# Side-chain swaps in a nanobody designed against a MarR family protein

The target is a MarR family protein from Micrococcales, possibly a single domain of it: MSNREEHLLSVLRVAAEAQSQLESALRPLDLTVDGWRVLMTIRAAPGASMAEVIEALVIPASSATRVVDGLVDLGAVFRTPAPEDRRRVTLRLSAEGVRRLRRAQDVIRAIEPRDLGSPLPD

The starting binder is a 117-residue nanobody (VHH): EVQLVESGGGLVQTGGSLRLSCTASGSISRFYQMGWYRQVPGTQYELVAGINSGGITYYEDSVKGRFTISRDNAKNTLYLQMNSLKPEDTGMYYCAGIEAGSEEFSWGQGTQVTVSS

Predicted starting complex, target first:
């Protein structure tokens, strides 16, 4: 196995472990991992478009739409025309969205970090 | 294309009330999110109130407690009840809606609301 192949497998393993931990921590908050990622994206860039969300999450457009619609149903996100151009659709966090992000941060902070540098078992 | 038509605007004194209505050429239940927006000419569009398909409402801080958005799917109508009106509420009010999976809002032509002191 090449060093490149080992590196890619390690990246995939770490990502899968993080995904699993996030899913477990966020489930009691009725929030998916992709939902949390969308909320984080909008917080970092208020007024983000759907295109910017899709690019940030690296997921299919239909999946991003479904995630955003779910957050709208929860009252965490709303679509609004850009203030300068009503033809442009932007995404905003509601007050509820901000509160949900704070709760998500609390549960994520409680996740035990994986011990870096631990020997791999054989 | 879905057409949205607003009505109920007019001239009212400070402290008065108005009820705006918005009807759609198709069913309003197709809109995943609808709302009322306002503009004083030469300024940016401001969200006044929104409602999603599940009935969760959103309000601009300056109208909370005074305005109520509601949706009646049986009458195919979106409403905005505006109470305790102030001169700063003056503007052109637009109904807008967006369907699930759409990248664009459908807009009405607007109805003028003018609040005199």
């Amino acid at each position: 196995m090449s060093n490149r192949e080992e590196h890619l497998l390690s990246v995939l393993r770490v990502a899968a472990e993080a995904q699993s931990q996030l899913e477990s921590a966020l489930r009691p908050l009725d929030l998916t991992v992709d939902g949390w990622r969308v909320l984080m994206t909008i917080r970092a860039a208020p007024g983000a478009s759907m295109a910017e969300v899709i690019e940030a999450l690296v997921i299919p457009a239909s999946s991003a739409t479904r995630v955003v619609d779910g957050l709208v149903d929860l009252g965490a996100v709303f679509r609004t025309p850009a203030p300068e151009d009503r033809r442009r659709v932007t995404l905003r966090l509601s007050a509820e969205g901000v509160r949900r992000l704070r709760r998500a941060q609390d549960v994520i902070r409680a996740i035990e970090p994986r011990d870096l540098g631990s020997p791999l078992p054989d | 294309e879905v057409q949205l038509v607003e009505s109920g605007g007019g001239l009212v004194q400070t402290g008065g009330s108005l009820r705006l209505s918005c009807t759609a050429s198709g069913s309003i239940s197709r809109f995943y999110q609808m709302g009322w927006y306002r503009q004083v000419p030469g300024t940016q569009y401001e969200l006044v109130a929104g409602i999603n398909s599940g009935g969760i409402t959103y309000y601009e801080d300056s109208v909370k407690g005074r305005f109520t958005i509601s949706r009646d799917n049986a009458k195919n109508t979106l409403y905005l009840q505006m109470n305790s009106l102030k001169p700063e509420d003056t503007g052109m009010y637009y109904c807008a809606g967006i369907e699930a999976g759409s990248e664009e809002f459908s807009w009405g032509q607007g109805t003028q609301v003018t609040v005199s002191s």

The site spans a target helix carrying D69, V72, D73 and L74, strands carrying F78 to P81 and V89, and loop residues G75, P83 and R86. The nanobody's CDR1 and CDR2 meet the helix and F78, while CDR3 and several framework residues cover R79 to V89. Numbering runs sequentially along each chain and follows no antibody scheme. Every swap is made in the binder.

All structures and binding effects described here are computed, and none is measured.

## Trial 1: I56R + E103D + F105W

Swapped into the starting design, I56R + E103D + F105W is predicted to impair binding. In CDR2, R56 keeps the isoleucine's contacts with the target's L74 and G75 and adds hydrogen bonds to the backbone of D73 and L74. In CDR3, W105 covers target R79, T80, P81 and V89 as the phenylalanine does, adding hydrogen bonds to T80 and R87, while D103 stays peripheral. Binder Y32 loses packing with target D73, and binder Q33 with target F78. These losses may offset the new bonds, but no single swap can be blamed. The starting design is retained.

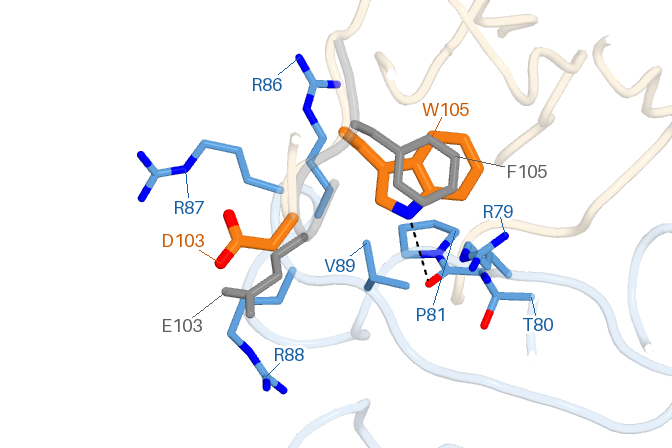
F105W and E103D near target R79, T80, P81 and V89, with old side chains in gray, new ones in orange and target residues in blue. Throughout, dashed lines are the polar contacts of just the one model drawn; the text follows the consensus of the predictions, so the two can differ.

## Trial 2: I56S

Under I56S, predicted binding is worse. Isoleucine rests against the target's L74 and G75, whereas the short, polar serine only grazes D73 and G75. Lost nonpolar contact at the end of the helix is the likely cost, and I56 stays.

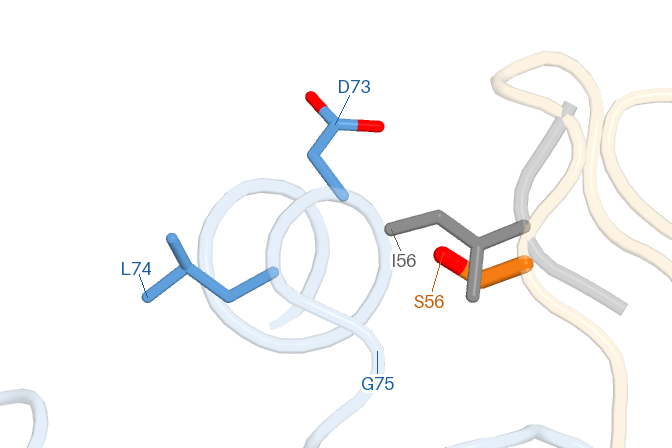
I56S beside target D73, L74 and G75.

## Trial 3: Y32W + I56G + E103D

In the modelled complex, the Y32W + I56G + E103D variant binds less favorably than the starting design. Y32 in CDR1 lies against target D69, V72 and D73 and hydrogen-bonds to D73 and the D69 backbone. The larger tryptophan keeps only the packing with D69. G56 makes no lasting contact, D103 remains marginal, and binder N52 loses its bond to the target's V72 backbone. A looser hold on the helix probably explains the result, and the swaps are discarded.

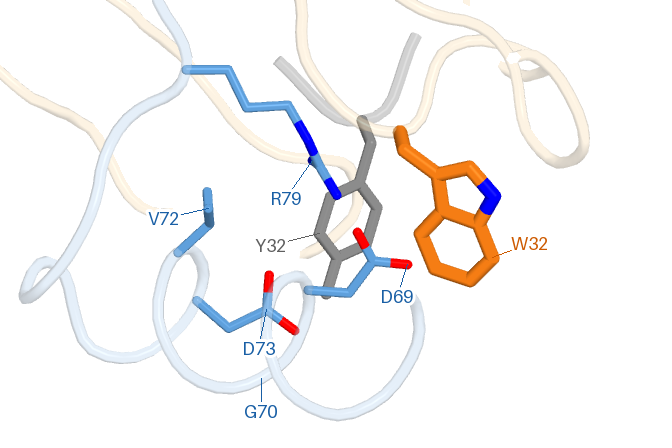
Y32W beside target D69, V72, D73 and R79.

## Trial 4: N52Q + I98Q

Relative to the starting design, N52Q + I98Q makes the predicted interaction far weaker. Before the swaps, N52 in CDR2 hydrogen-bonds to the target's V72 backbone, and I98 in CDR3 sits against target R79 and V89. The variant cannot be placed reliably, so its contacts are unknown. A longer amide may miss the backbone, and a polar group may suit V89 poorly, but the two effects cannot be separated. Neither swap is kept.

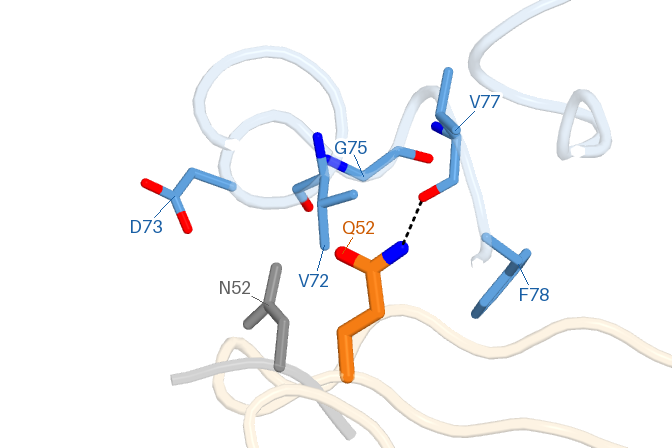
N52Q near target V72, D73, G75 and F78.

## Trial 5: Q33W + E103D + F105N

Against the target, the Q33W + E103D + F105N variant is predicted to perform far worse than the starting design. Again the model finds no dependable arrangement. Tryptophan replaces a CDR1 amide that lies along target F78 and R79 and bonds to the R79 backbone, and asparagine removes the ring covering R79 to P81 and V89. Either seems a likelier cause than the shortening of peripheral E103. All three are dropped.

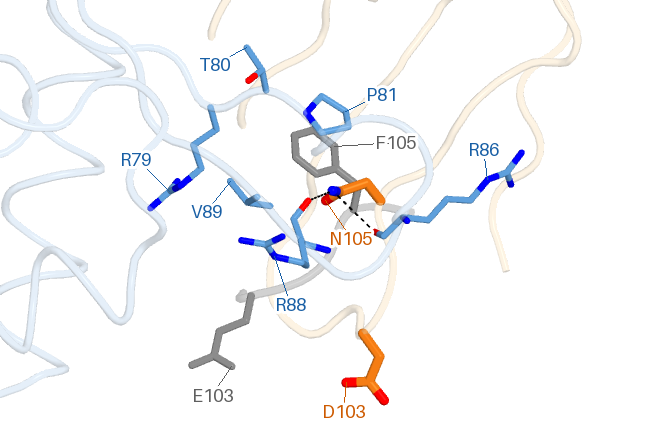
F105N and E103D near target R79, T80, P81 and V89.

## Trial 6: A100T + G101L

Introducing A100T + G101L leaves predicted binding about the same. Both original CDR3 residues skim the target helix, A100 at D69 and G101 at T65 and D69, and neither larger replacement holds a contact. Elsewhere the changes are mixed: binder Y37 gains a bond to the target's R79 backbone, for example, while binder Q33 loses target F78. The added bulk appears to go unused, and the starting design stands.

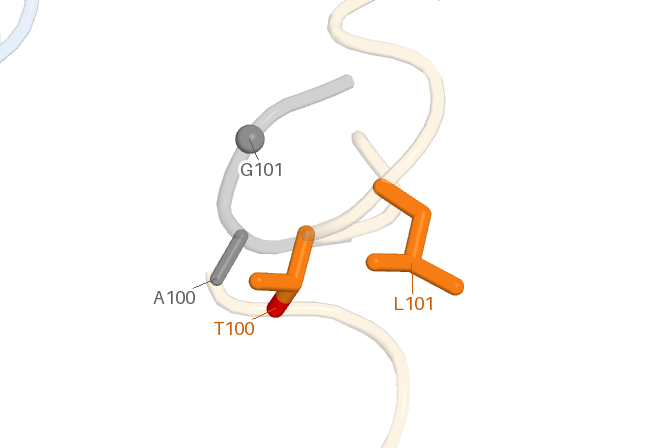
G101L and A100T, with the old binder laid onto the new pose and no target residue close enough to draw.

## Trial 7: Y32I + E103D + E104S

With Y32I + E103D + E104S, predicted binding is better. I32 gives up the tyrosine's hydrogen bonds and its contact with target D73 but still lies against D69 and V72. Positions 103 and 104 only brush target V89, before and after. Framework Y37 now touches target T80 and bonds to the R79 backbone, and the backbone of binder G101 bonds to target D69.

A compact side chain at 32 may let the binder settle closer, although the shorter CDR3 side chains and the removal of one negative charge could also contribute. The three swaps are carried forward as the best design so far.

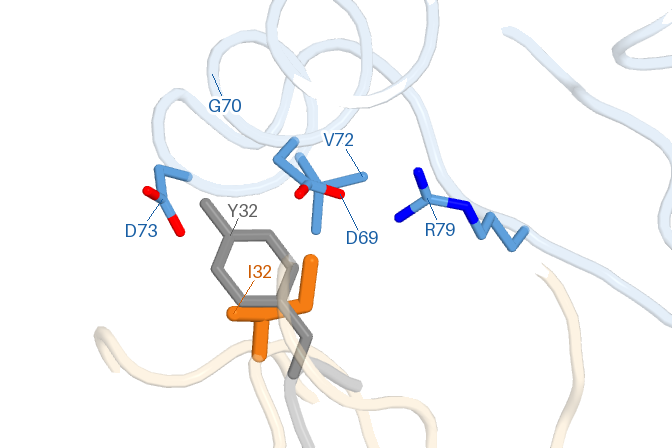
Y32I beside target D69, V72, D73 and R79.

## Trial 8: Q33M

The modelled Q33M variant binds less favorably than the best design so far. Methionine keeps the contact with target F78 but loses both the packing with R79 and the hydrogen bond to its backbone. New contacts from binder I98, S102 and W107 do not compensate. Because methionine is close to glutamine in size, this single swap suggests that the amide matters. Q33 stays.

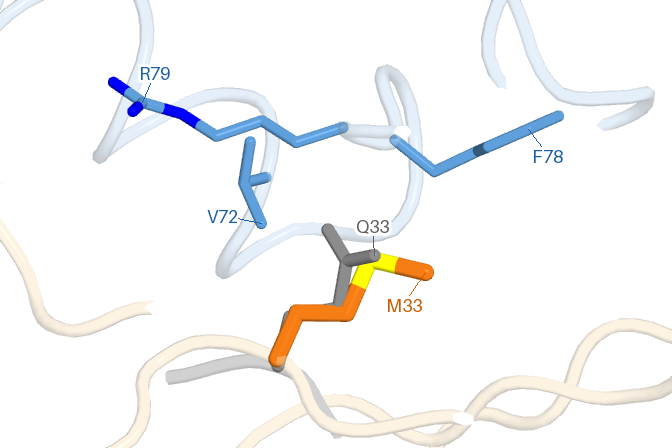
Q33M beside target V72, F78 and R79.

## Trial 9: Y58D

Relative to the best design so far, Y58D makes the predicted interaction stronger. Like the tyrosine, the CDR2 aspartate touches target F78 and S94, and it also forms a salt bridge with R92. Binder L47 shifts from target F78 to R92, and the backbone of binder Y59 gains a hydrogen bond to that arginine. The gain belongs to this one swap and probably comes from pairing opposite charges. D58 is carried forward.

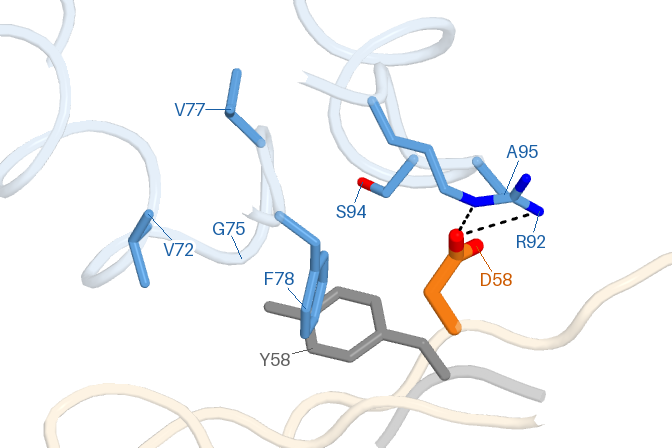
Y58D among target F78, R92 and S94.

## Trial 10: Q33G + N52D + Y59Q

The Q33G + N52D + Y59Q variant is expected to perform far worse than the best design so far, and its position on the target is uncertain. Glycine removes the side chain that bonds to the target's R79 backbone. N52, by now bonded to the backbone of target V72 and D73, becomes an aspartate, which cannot donate a side-chain hydrogen bond and brings negative charge near D73. Y59 binds target R92 through its backbone, so that swap may matter less. None is kept.

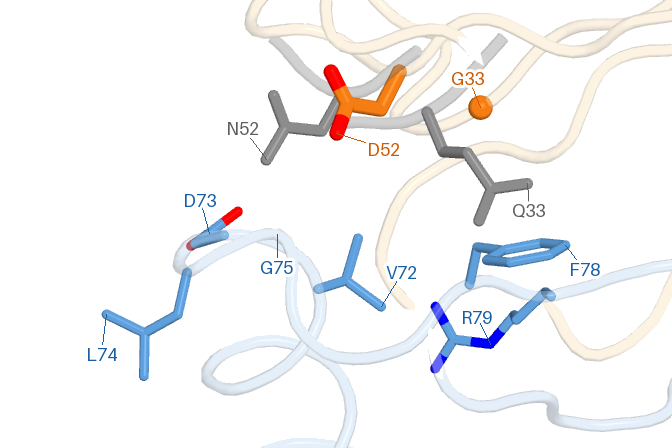
N52D and Q33G near target V72, D73, F78 and R79.

## Trial 11: I32N + Q33N + S102R

Swapped into the best design so far, I32N + Q33N + S102R does not appreciably alter predicted binding. N32 trades packing with target D69 for hydrogen bonds to D73 and R79, and still touches V72. N33 preserves the F78 contact and the bond to the R79 backbone. S102 in CDR3 is only just within reach of target R79, and R102 finds no stable partner. Binder Y37 and G101 lose the contacts gained in trial 7, so gains and losses seem to balance. The swaps are not adopted.

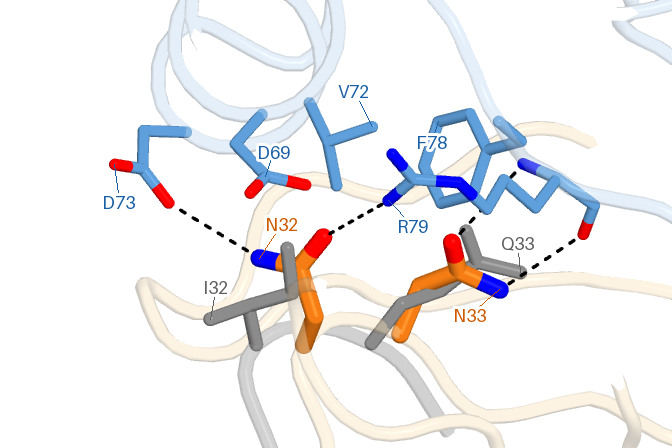
I32N and Q33N near target D69, V72, D73, F78 and R79.

## Trial 12: G50R

Under G50R, computed binding is worse. The CDR2 glycine hardly reaches target F78, whereas arginine lies against it and hydrogen-bonds to T80. However, binder Y37 loses its contacts with target R79 and T80, and binder L47 loses R92. The long side chain may crowd these neighbors, and its charge may be unwelcome near the target's arginines. The swap is discarded.

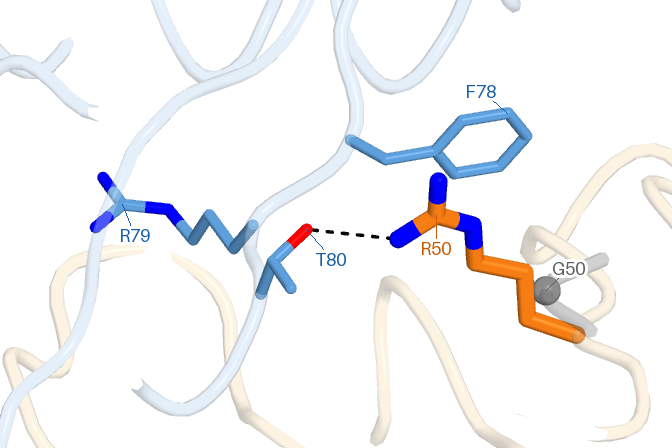
G50R beside target F78, R79 and T80.

## Trial 13: Q33N + N52T + A100I

In the model, the Q33N + N52T + A100I variant binds less favorably than the best design so far. N33 again bonds to the target's R79 backbone, and I100 has no consistent contact. T52 touches target V72 and F78 but lacks the asparagine's bonds to the V72 and D73 backbone. Hydrogen bonds from binder Y37, Y59 and G101 also disappear. Since Q33N is tolerated in trial 11, N52T is the leading suspect, though it is not tested alone. The set is dropped.

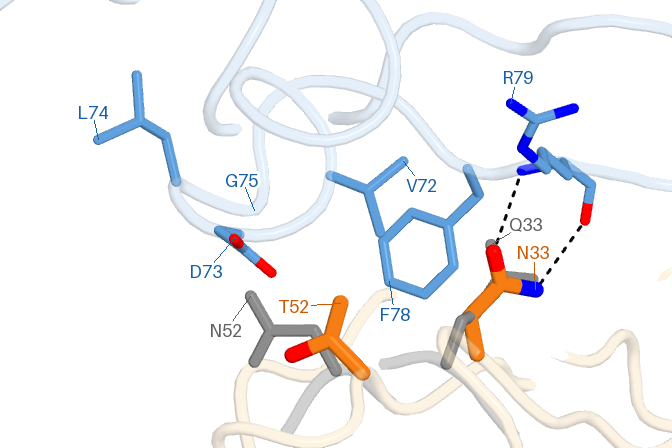
N52T and Q33N near target V72, D73, F78 and R79.

## Trial 14: G50S + D103N

Relative to the best design so far, G50S + D103N strengthens the predicted interaction. Serine firms up the glycine's faint contact with target F78, adding far less bulk than arginine. N103 leaves the fringe of V89 to lie against target M50 and hydrogen-bond to T65 and R79, plausibly because a neutral amide can both donate and accept. Binder D58 gains packing with target R92, while Y37 loses its bond to the R79 backbone. Either swap may contribute, and both are carried forward.

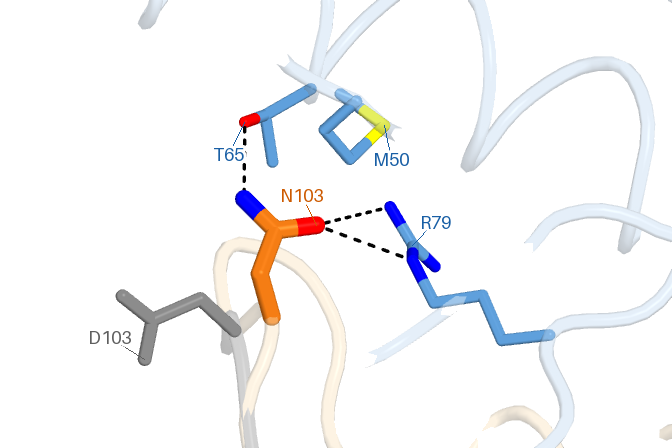
D103N among target M50, T65 and R79.

## Trial 15: Q33Y + N52Y + Y59K

Against the target, the Q33Y + N52Y + Y59K variant is predicted to perform far worse than the best design so far. Y33 keeps only packing with target R79, and Y52 only with V72, so both positions lose F78 and their bonds to the target backbone. K59 no longer holds target R92. The binder shifts, pulling I32 off the helix and breaking Y45's backbone bond to target P83, despite some new framework contacts. Two rings probably fit poorly where the amides sit. The swaps are discarded.

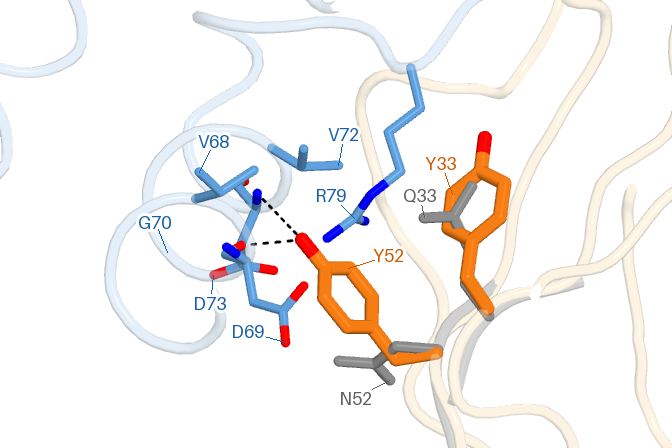
N52Y and Q33Y near target D69, V72, D73 and R79, with the old binder laid onto the new pose.

## Trial 16: I32F + F105Y

Adding I32F + F105Y to the best design so far greatly impairs predicted binding. F32 keeps target D69 and V72 and adds D73. Y105 retains the phenylalanine's contacts and adds hydrogen bonds to the backbone of target R79 and T80. The only loss is binder N52's packing with target V72, so the contacts do not explain a drop this large. Neither swap is kept.

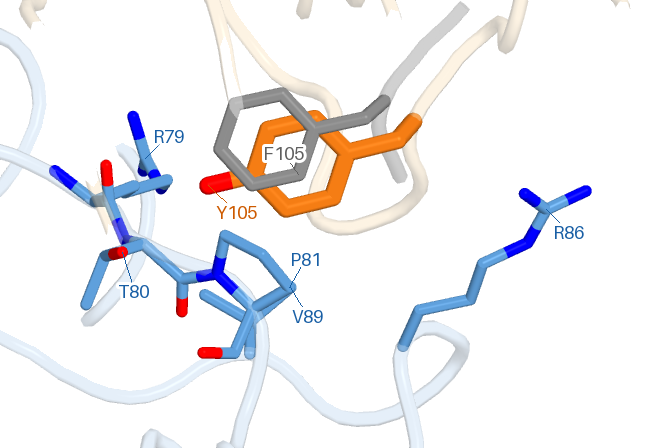
F105Y beside target R79, T80, P81 and V89.

## The resulting design

The best design overall comes from trial 14 and differs from the start by Y32I + G50S + Y58D + E103N + E104S. It is predicted to bind far better than the start, and its interface is modelled with confidence.

Final sequence: EVQLVESGGGLVQTGGSLRLSCTASGSISRFIQMGWYRQVPGTQYELVASINSGGITDYEDSVKGRFTISRDNAKNTLYLQMNSLKPEDTGMYYCAGIEAGSNSFSWGQGTQVTVSS

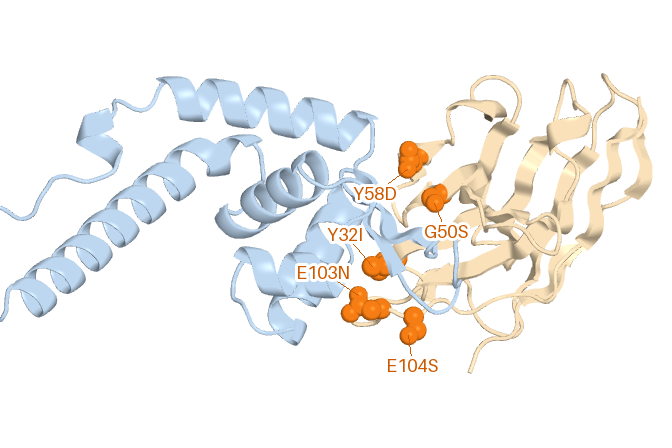
The whole final complex, with the target in pale blue, the binder in pale orange and side chains that differ from the start as orange spheres.

## What this target wants from a binder

The predictions favor an acidic residue at binder position 58, facing target R92. This is the only gain traced to a single swap, and in the final model binder E60 forms a second salt bridge with the same arginine. They also favor amides that reach the target backbone: glutamine at 33 for R79, with asparagine tolerated in one combination, and asparagine at 52 for V72 and D73. Every variant altering N52 fares worse, though each carries other swaps.

Nonpolar contact appears to carry much of the rest. Binder I56 meets the end of the target helix, I98 and F105 cover the strand around R79, and framework Y37, Y45 and W107 hold the stretch from T80 to R86. On evidence from combined swaps, the predictions favor a compact residue at 32, serine at 50 beside target F78, and asparagine at 103 reaching target M50, T65 and R79.

The swaps to avoid on their own evidence are methionine at 33, arginine at 50 and serine at 56. Rings at 33 or 52 and replacements for F105 appear only in variants predicted to bind worse, and larger side chains at 100 to 102 find no lasting partner. Extra hydrogen bonds alone are a poor guide, since several variants gain them and still lose predicted affinity.